# Side-chain swaps in a minibinder against a gamma-glutamyl cyclotransferase

The starting design is a helical minibinder of 69 residues, which rests its second and third helices and its C-terminal tail against a gamma-glutamyl AIG2-like cyclotransferase from Gammaproteobacteria. All structures and changes in binding described here are computed, not measured.

Target: MTCYYFAYGSNMNVERMRERGLTVVSSQLGKISDCELLFDKAAHNDPGASYANIGYRQGGIVEGVLHELVDVSNIALLDHFEGTPIRYSRECYPVETVGGTMIAAWVYVANPGHRQAGLRPRRWYLEHLLCGESYLTPSYFAKLTKTRCIDEVV

Starting design: MTRRQRRQARRQSRQARRIARRAARRFERFERRGGPSIAQKVAYTKQLTAEVLPNLEAYLILLDLLFPA

This is the structural model for those sequences.
């Protein structure tokens, strides 16, 4: 039985998914309402750096890549790479597709104890998100490219 | 937090980073030995994380070293 996974972070990069042994049947643009993209999951190995997260924001939209996974065993593998239930919890969200259909999908949300304000992603990490360009709307992608990274001058 | 508490926390954090980096280097060497399968890599990372787990901070650092989210 296939299952759906919504990636708003580095797993928008399909090659990263394949390298991790995930079997993706299809990928498409998805949107989650009343959320915002954050970079507030602390990278404990790299002080000051962060990974992607989502949080509540009335009226906000998060775009991402909705992956159809071949079976539920892929979720166990994702949990391993996401460090669930320690770093991220896995939640179920309604995700809107391009045609307006709502699909229930797994989403990883950073546990509160790992969130920290004022952090920024590394450039290399953001580049994984930018691999989602062909799926994302042009306006969302443009905003994503403007993300400030920790290793930028100024 | 007091000054004493902050110094103790920094020492603990340095120790945790050392523990995590040693485990990550073991994983790096494992990867280089001939290209283990994904299943073999997953099994070894589970072993390494279990060994480190008694130091929770090291465990969290190791997770982020092995699996950038």
């Amino acid at each position: 039985m296939t299952c759906y996974y919504f990636a708003y972070g580095s797993n928008m990069n399909v090659e990263r998914m394949r390298e991790r042994g995930l079997t993706v049947v299809s990928s498409q643009l998805g949107k989650i309402s009343d959320c915002e993209l954050l970079f507030d999951k602390a990278a404990h190995n790299d002080p000051g750096a962060s990974y992607a997260n989502i949080g509540y924001r009335q009226g906000g939209i998060v775009e991402g890549v909705l992956h159809e996974l071949v079976d539920v065993s892929n979720i166990a593998l994702l949990d391993h790479f996401e460090g669930t239930p320690i770093r991220y919890s896995r939640e179920c969200y309604p995700v809107e597709t391009v045609g307006g259909t709502m699909i229930a999908a797994w989403v990883y949300v950073a546990n509160p104890g790992h969130r920290q304000a004022g952090l920024r992603p590394r450039r290399w990490y953001l580049e994984h998100l930018l691999c989602g360009e062909s799926y994302l709307t042009p306006s969302y992608f443009a905003k994503l490219t403007k993300t400030r990274c920790i290793d930028e001058v100024v | 937090m007091t000054r004493r508490q902050r110094r103790q926390a920094r020492r603990q954090s340095r120790q945790a980073r050392r523990i995590a980096r040693r485990a990550a280097r073991r994983f790096e060497r494992f990867e280089r030995r001939g290209g283990p399968s994904i299943a073999q890599k997953v099994a070894y990372t589970k072993q390494l994380t279990a060994e480190v787990l008694p130091n929770l901070e090291a465990y969290l650092i190791l997770l982020d070293l092995l699996f950038p989210a």

The binder's second helix meets target H80 through V42 and T45. On its third helix, D64 forms salt bridges with target K41 and R87, flanked by hydrophobic side chains. In its tail, F67 lies against target H80 and F81, and A69 against target Y51 and Y88. Each mutant is compared with the template, the best design so far, and every swapped position belongs to the binder.

1. With T to G at position 45 and A to E at position 69, predicted recognition of the target is far poorer than in the template. No reliable pose emerges. Glycine cannot keep threonine's side-chain hydrogen bond to target H80, and glutamate brings charge to a site lined by target Y51 and Y88. Either could be responsible.

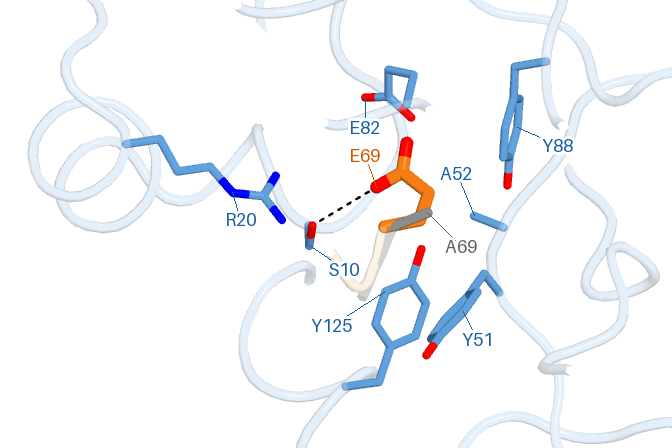
A to E at position 69 near target S10, Y51, E82 and Y88, with the old side chain gray, the new one orange and target residues blue. The close-ups each come from a single predicted structure, whose polar contacts are dashed; the discussion ignores those that don't recur across predictions.

2. I to W at position 61 probably makes no difference to predicted binding. Both side chains reach from the third helix to target H44 and N45, so the larger ring seems tolerated without finding new partners. The template keeps isoleucine.

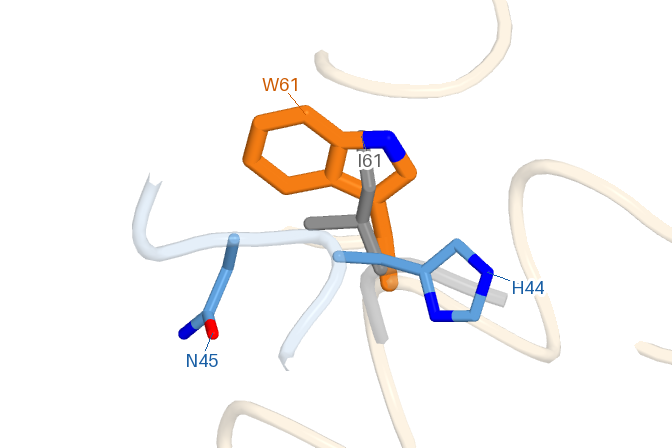
I to W at position 61, beside target H44 and N45.

3. Computationally, the mutant carrying L to D at position 60 and A to E at position 69 binds very unfavorably compared with the template. It cannot be placed with confidence. Aspartate may be a poor substitute for leucine against target H44 and H114, but the glutamate shared with mutant 1 is also suspect.

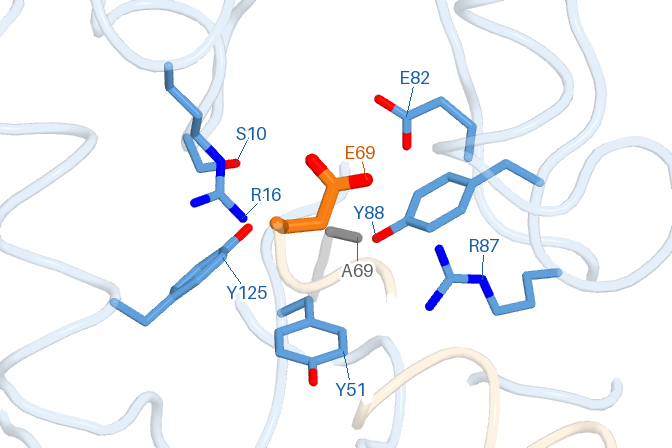
A to E at position 69, laid onto the template's pose near target Y51, E82 and Y88.

4. With D to Y at position 64, predicted recognition is far poorer, and the pose is uncertain. Aspartate pairs with target K41 and R87 and hydrogen-bonds to the backbone of target H44. A bulky, neutral ring presumably cannot replace this compact negative charge.

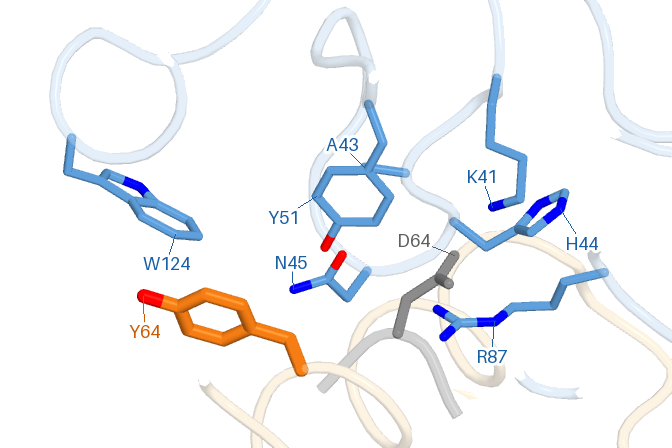
D to Y at position 64, laid onto the template's pose near target K41, H44 and R87.

5. L to V at position 63 with F to L at position 67 is expected to impair binding severely. No dependable pose is found. In the template, L63 touches target I86 and R87, and F67 covers target H80 and F81. Shrinking both may leave this surface underfilled.

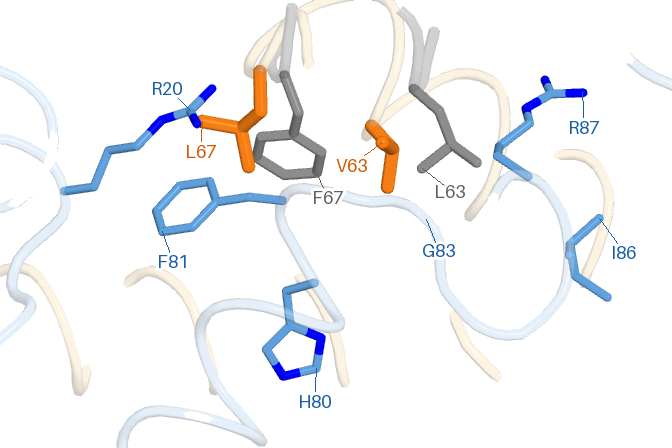
L to V at position 63 and F to L at position 67, near target H80, F81, I86 and R87.

6. Computationally, the mutant carrying F to N at position 67 binds more favorably, and it becomes the template. Asparagine keeps the contact with target F81 and the backbone hydrogen bond to target R87. It trades ring packing against target H80 for hydrogen bonds to that residue's side chain and backbone, which may explain the gain.

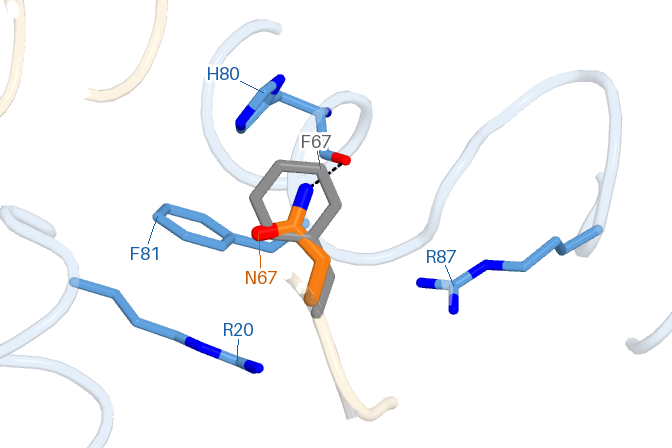
F to N at position 67, near target R20, H80, F81 and R87.

7. With V to T at position 42, predicted recognition is poorer. Both residues touch target H80, so the contacts do not explain the loss. Threonine's hydroxyl may be costlier to bury than valine's methyl group.

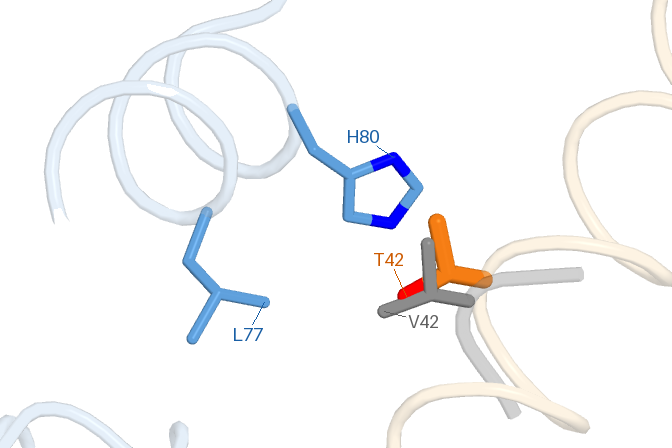
V to T at position 42, beside target L77 and H80.

8. T to S at position 45 probably leaves modelled binding unchanged, and the template stands. Serine only grazes target H80, and binder N67 loses its hydrogen bonds there. Renewed contact between binder L63 and target I86 may compensate.

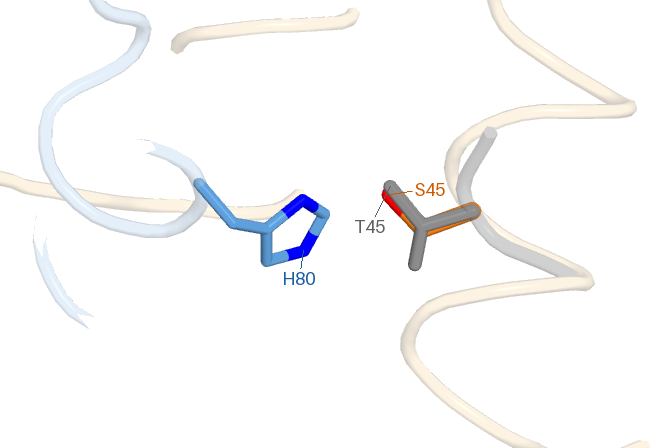
T to S at position 45, beside target H80.

9. Computationally, the mutant carrying R to V at position 21 and A to I at position 69 binds less favorably. Position 21, on the first helix, has no lasting target contact in either form. Isoleucine adds contacts with target E82 and R87, but binder D64 loses its hold on target Y51. The branched side chain may shift the fit, although an indirect effect of position 21 remains possible.

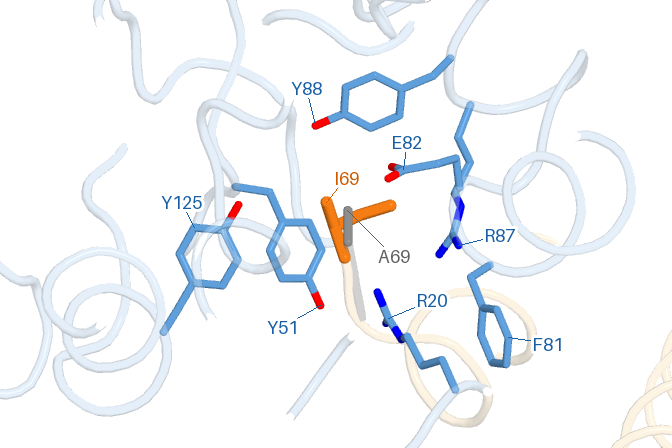
A to I at position 69, near target Y51, E82, R87 and Y88.

10. With A to F at position 69, predicted recognition about equals that of the template, which keeps alanine. The ring reaches beyond target Y51 and Y88 to Y8, A52, E82 and Y108. Meanwhile binder N67 loses its hydrogen bonds to target H80, perhaps cancelling the benefit of a fuller pocket.

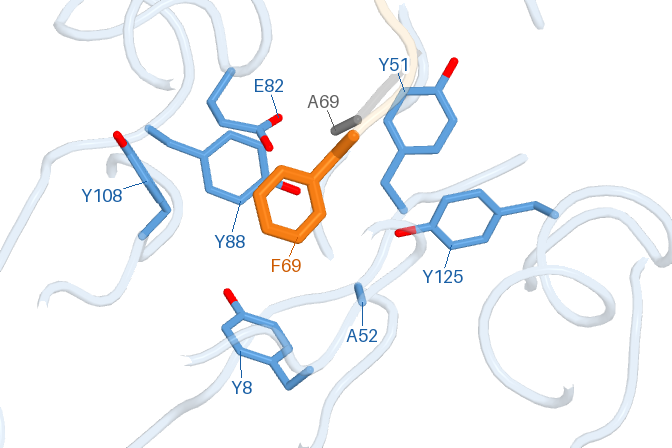
A to F at position 69, among target Y8, Y51, Y88 and Y108.

11. I to L at position 61 with N to F at position 67 is expected to impair binding. Leucine keeps isoleucine's contacts with target H44 and N45, while phenylalanine replaces hydrogen bonds to target H80 with packing. Undoing mutant 6 could account for the decline, though leucine may contribute.

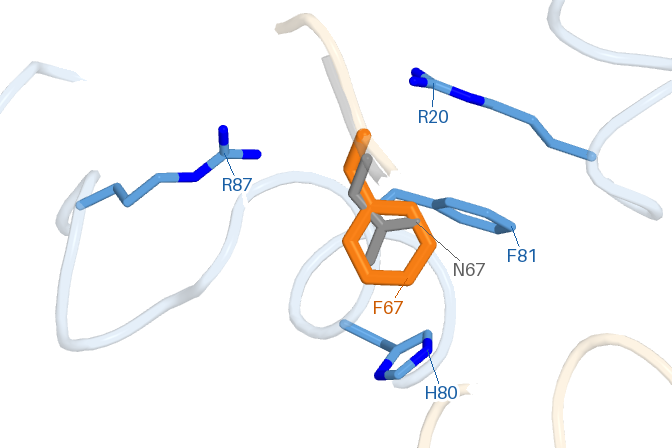
N to F at position 67, near target R20, H80, F81 and R87.

12. Computationally, the mutant carrying T to S at position 45 and N to F at position 67 binds more favorably, and both swaps enter the template. Serine hydrogen-bonds to target H80, where threonine only packed. Phenylalanine gives up asparagine's bonds to that histidine and lies against target R20, H80 and F81, while binder V42 moves from target H80 to F81. Since serine is neutral alongside N67 in mutant 8, the two positions appear to depend on each other.

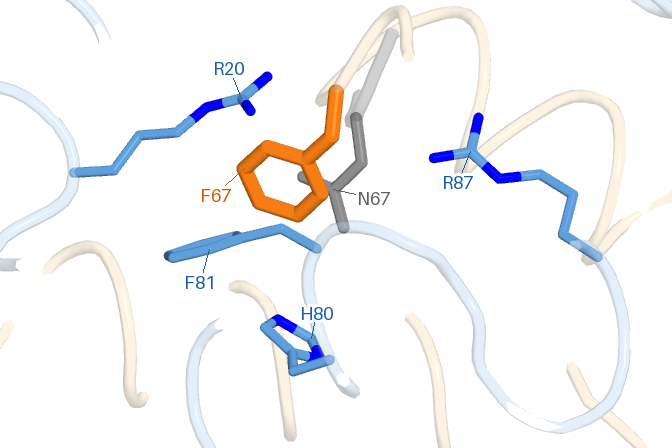
N to F at position 67, with target R20, H80, F81 and R87.

13. With I to H at position 38 and S to H at position 45, predicted recognition is far poorer. Isoleucine only brushes target R18 to G21, whereas histidine hydrogen-bonds to the backbone of target E19. Position 45 still bonds to target H80. However, binder F67 loses target H80 and binder A69 loses target Y51, suggesting that these second-helix swaps unseat the tail.

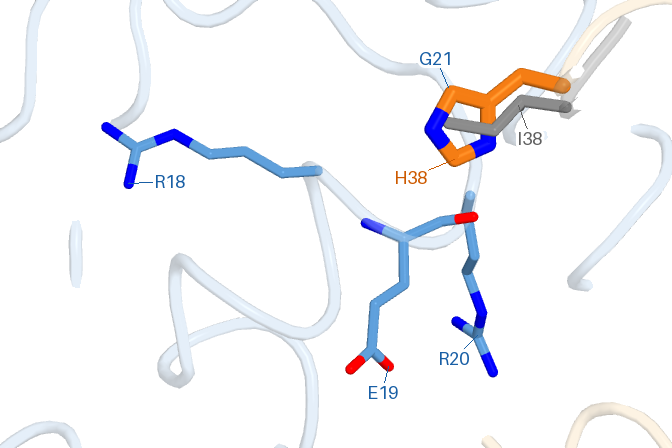
I to H at position 38, beside target R18, E19, R20 and G21.

14. G to R at position 35 with A to F at position 69 probably improves modelled binding, and both swaps join the template. Loop position 35 makes no persistent target contact before or after. Phenylalanine extends alanine's reach to target Y8, G9, A52, E82 and Y108, and its backbone bonds to that of target S10. Filling this pocket is a plausible cause, but the same swap is neutral in mutant 10, so arginine or the changed template may matter.

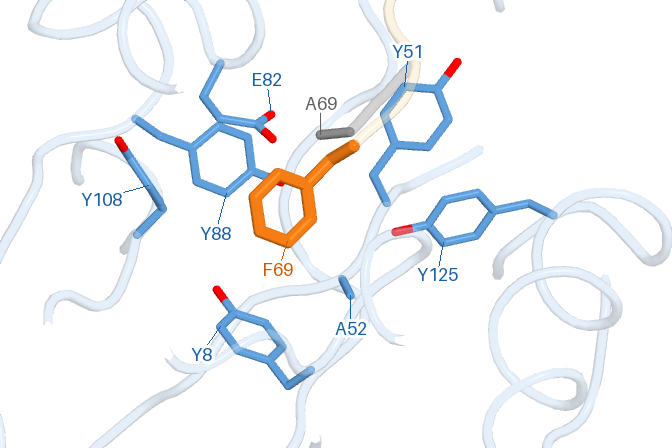
A to F at position 69, near target Y8, Y51, E82, Y88 and Y108.

15. Computationally, the mutant carrying L to V at position 63 and F to E at position 69 binds far less favorably. Valine loses leucine's contact with target G83 and its backbone hydrogen bond to target R87. Glutamate abandons much of the pocket and sits close to the like charge of target E82. Lost packing and repulsion may both contribute.

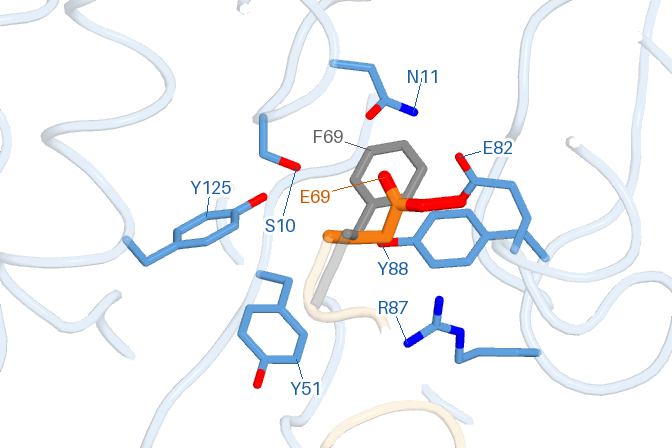
F to E at position 69, near target S10, Y51, E82 and Y88.

16. With L to V at position 60, predicted recognition about equals that of the template, so leucine stays. Valine still touches target H44, R87 and H114, suggesting that its lost contact with target I86 is dispensable.

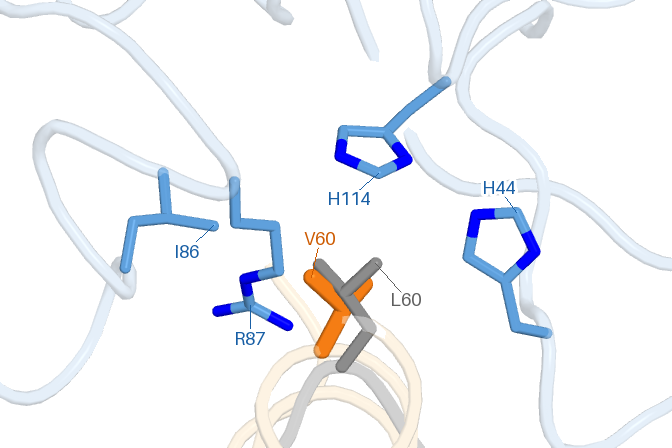
L to V at position 60, near target H44, I86, R87 and H114.

The best design overall is mutant 14, which has a confidently modelled interface and is predicted to bind far better than the start. It carries G to R at position 35, T to S at position 45 and A to F at position 69.

Final design: MTRRQRRQARRQSRQARRIARRAARRFERFERRGRPSIAQKVAYSKQLTAEVLPNLEAYLILLDLLFPF

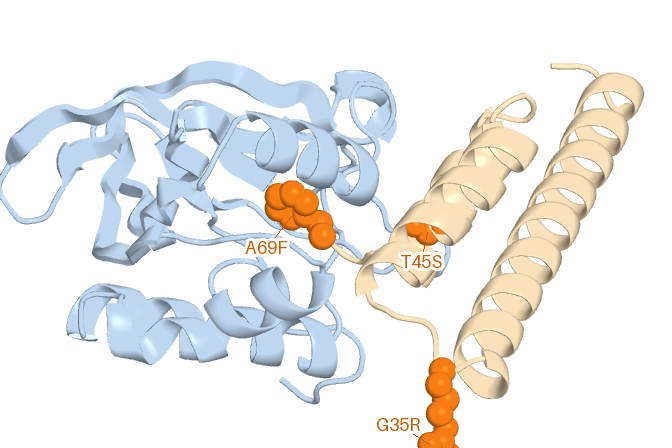
The final complex, with the target pale blue, the binder pale orange and the side chains that differ from the start as orange spheres.

The predictions favor a binder with aspartate at position 64, paired with target K41 and R87, and hydrophobic neighbors at positions 60, 61 and 63, of which the first two tolerate some change in size. Around target H80 and F81, they favor valine at 42 and serine at 45 with phenylalanine at 67, although asparagine is preferred at 67 when 45 is threonine. The target's tyrosine-lined pocket accepts alanine or phenylalanine at 69, with the ring filling it more fully. The predictions disfavor tyrosine at 64 and threonine at 42. On the less certain evidence of paired swaps, they also argue against glutamate at 69 near target E82, valine at 63, and histidines together at 38 and 45.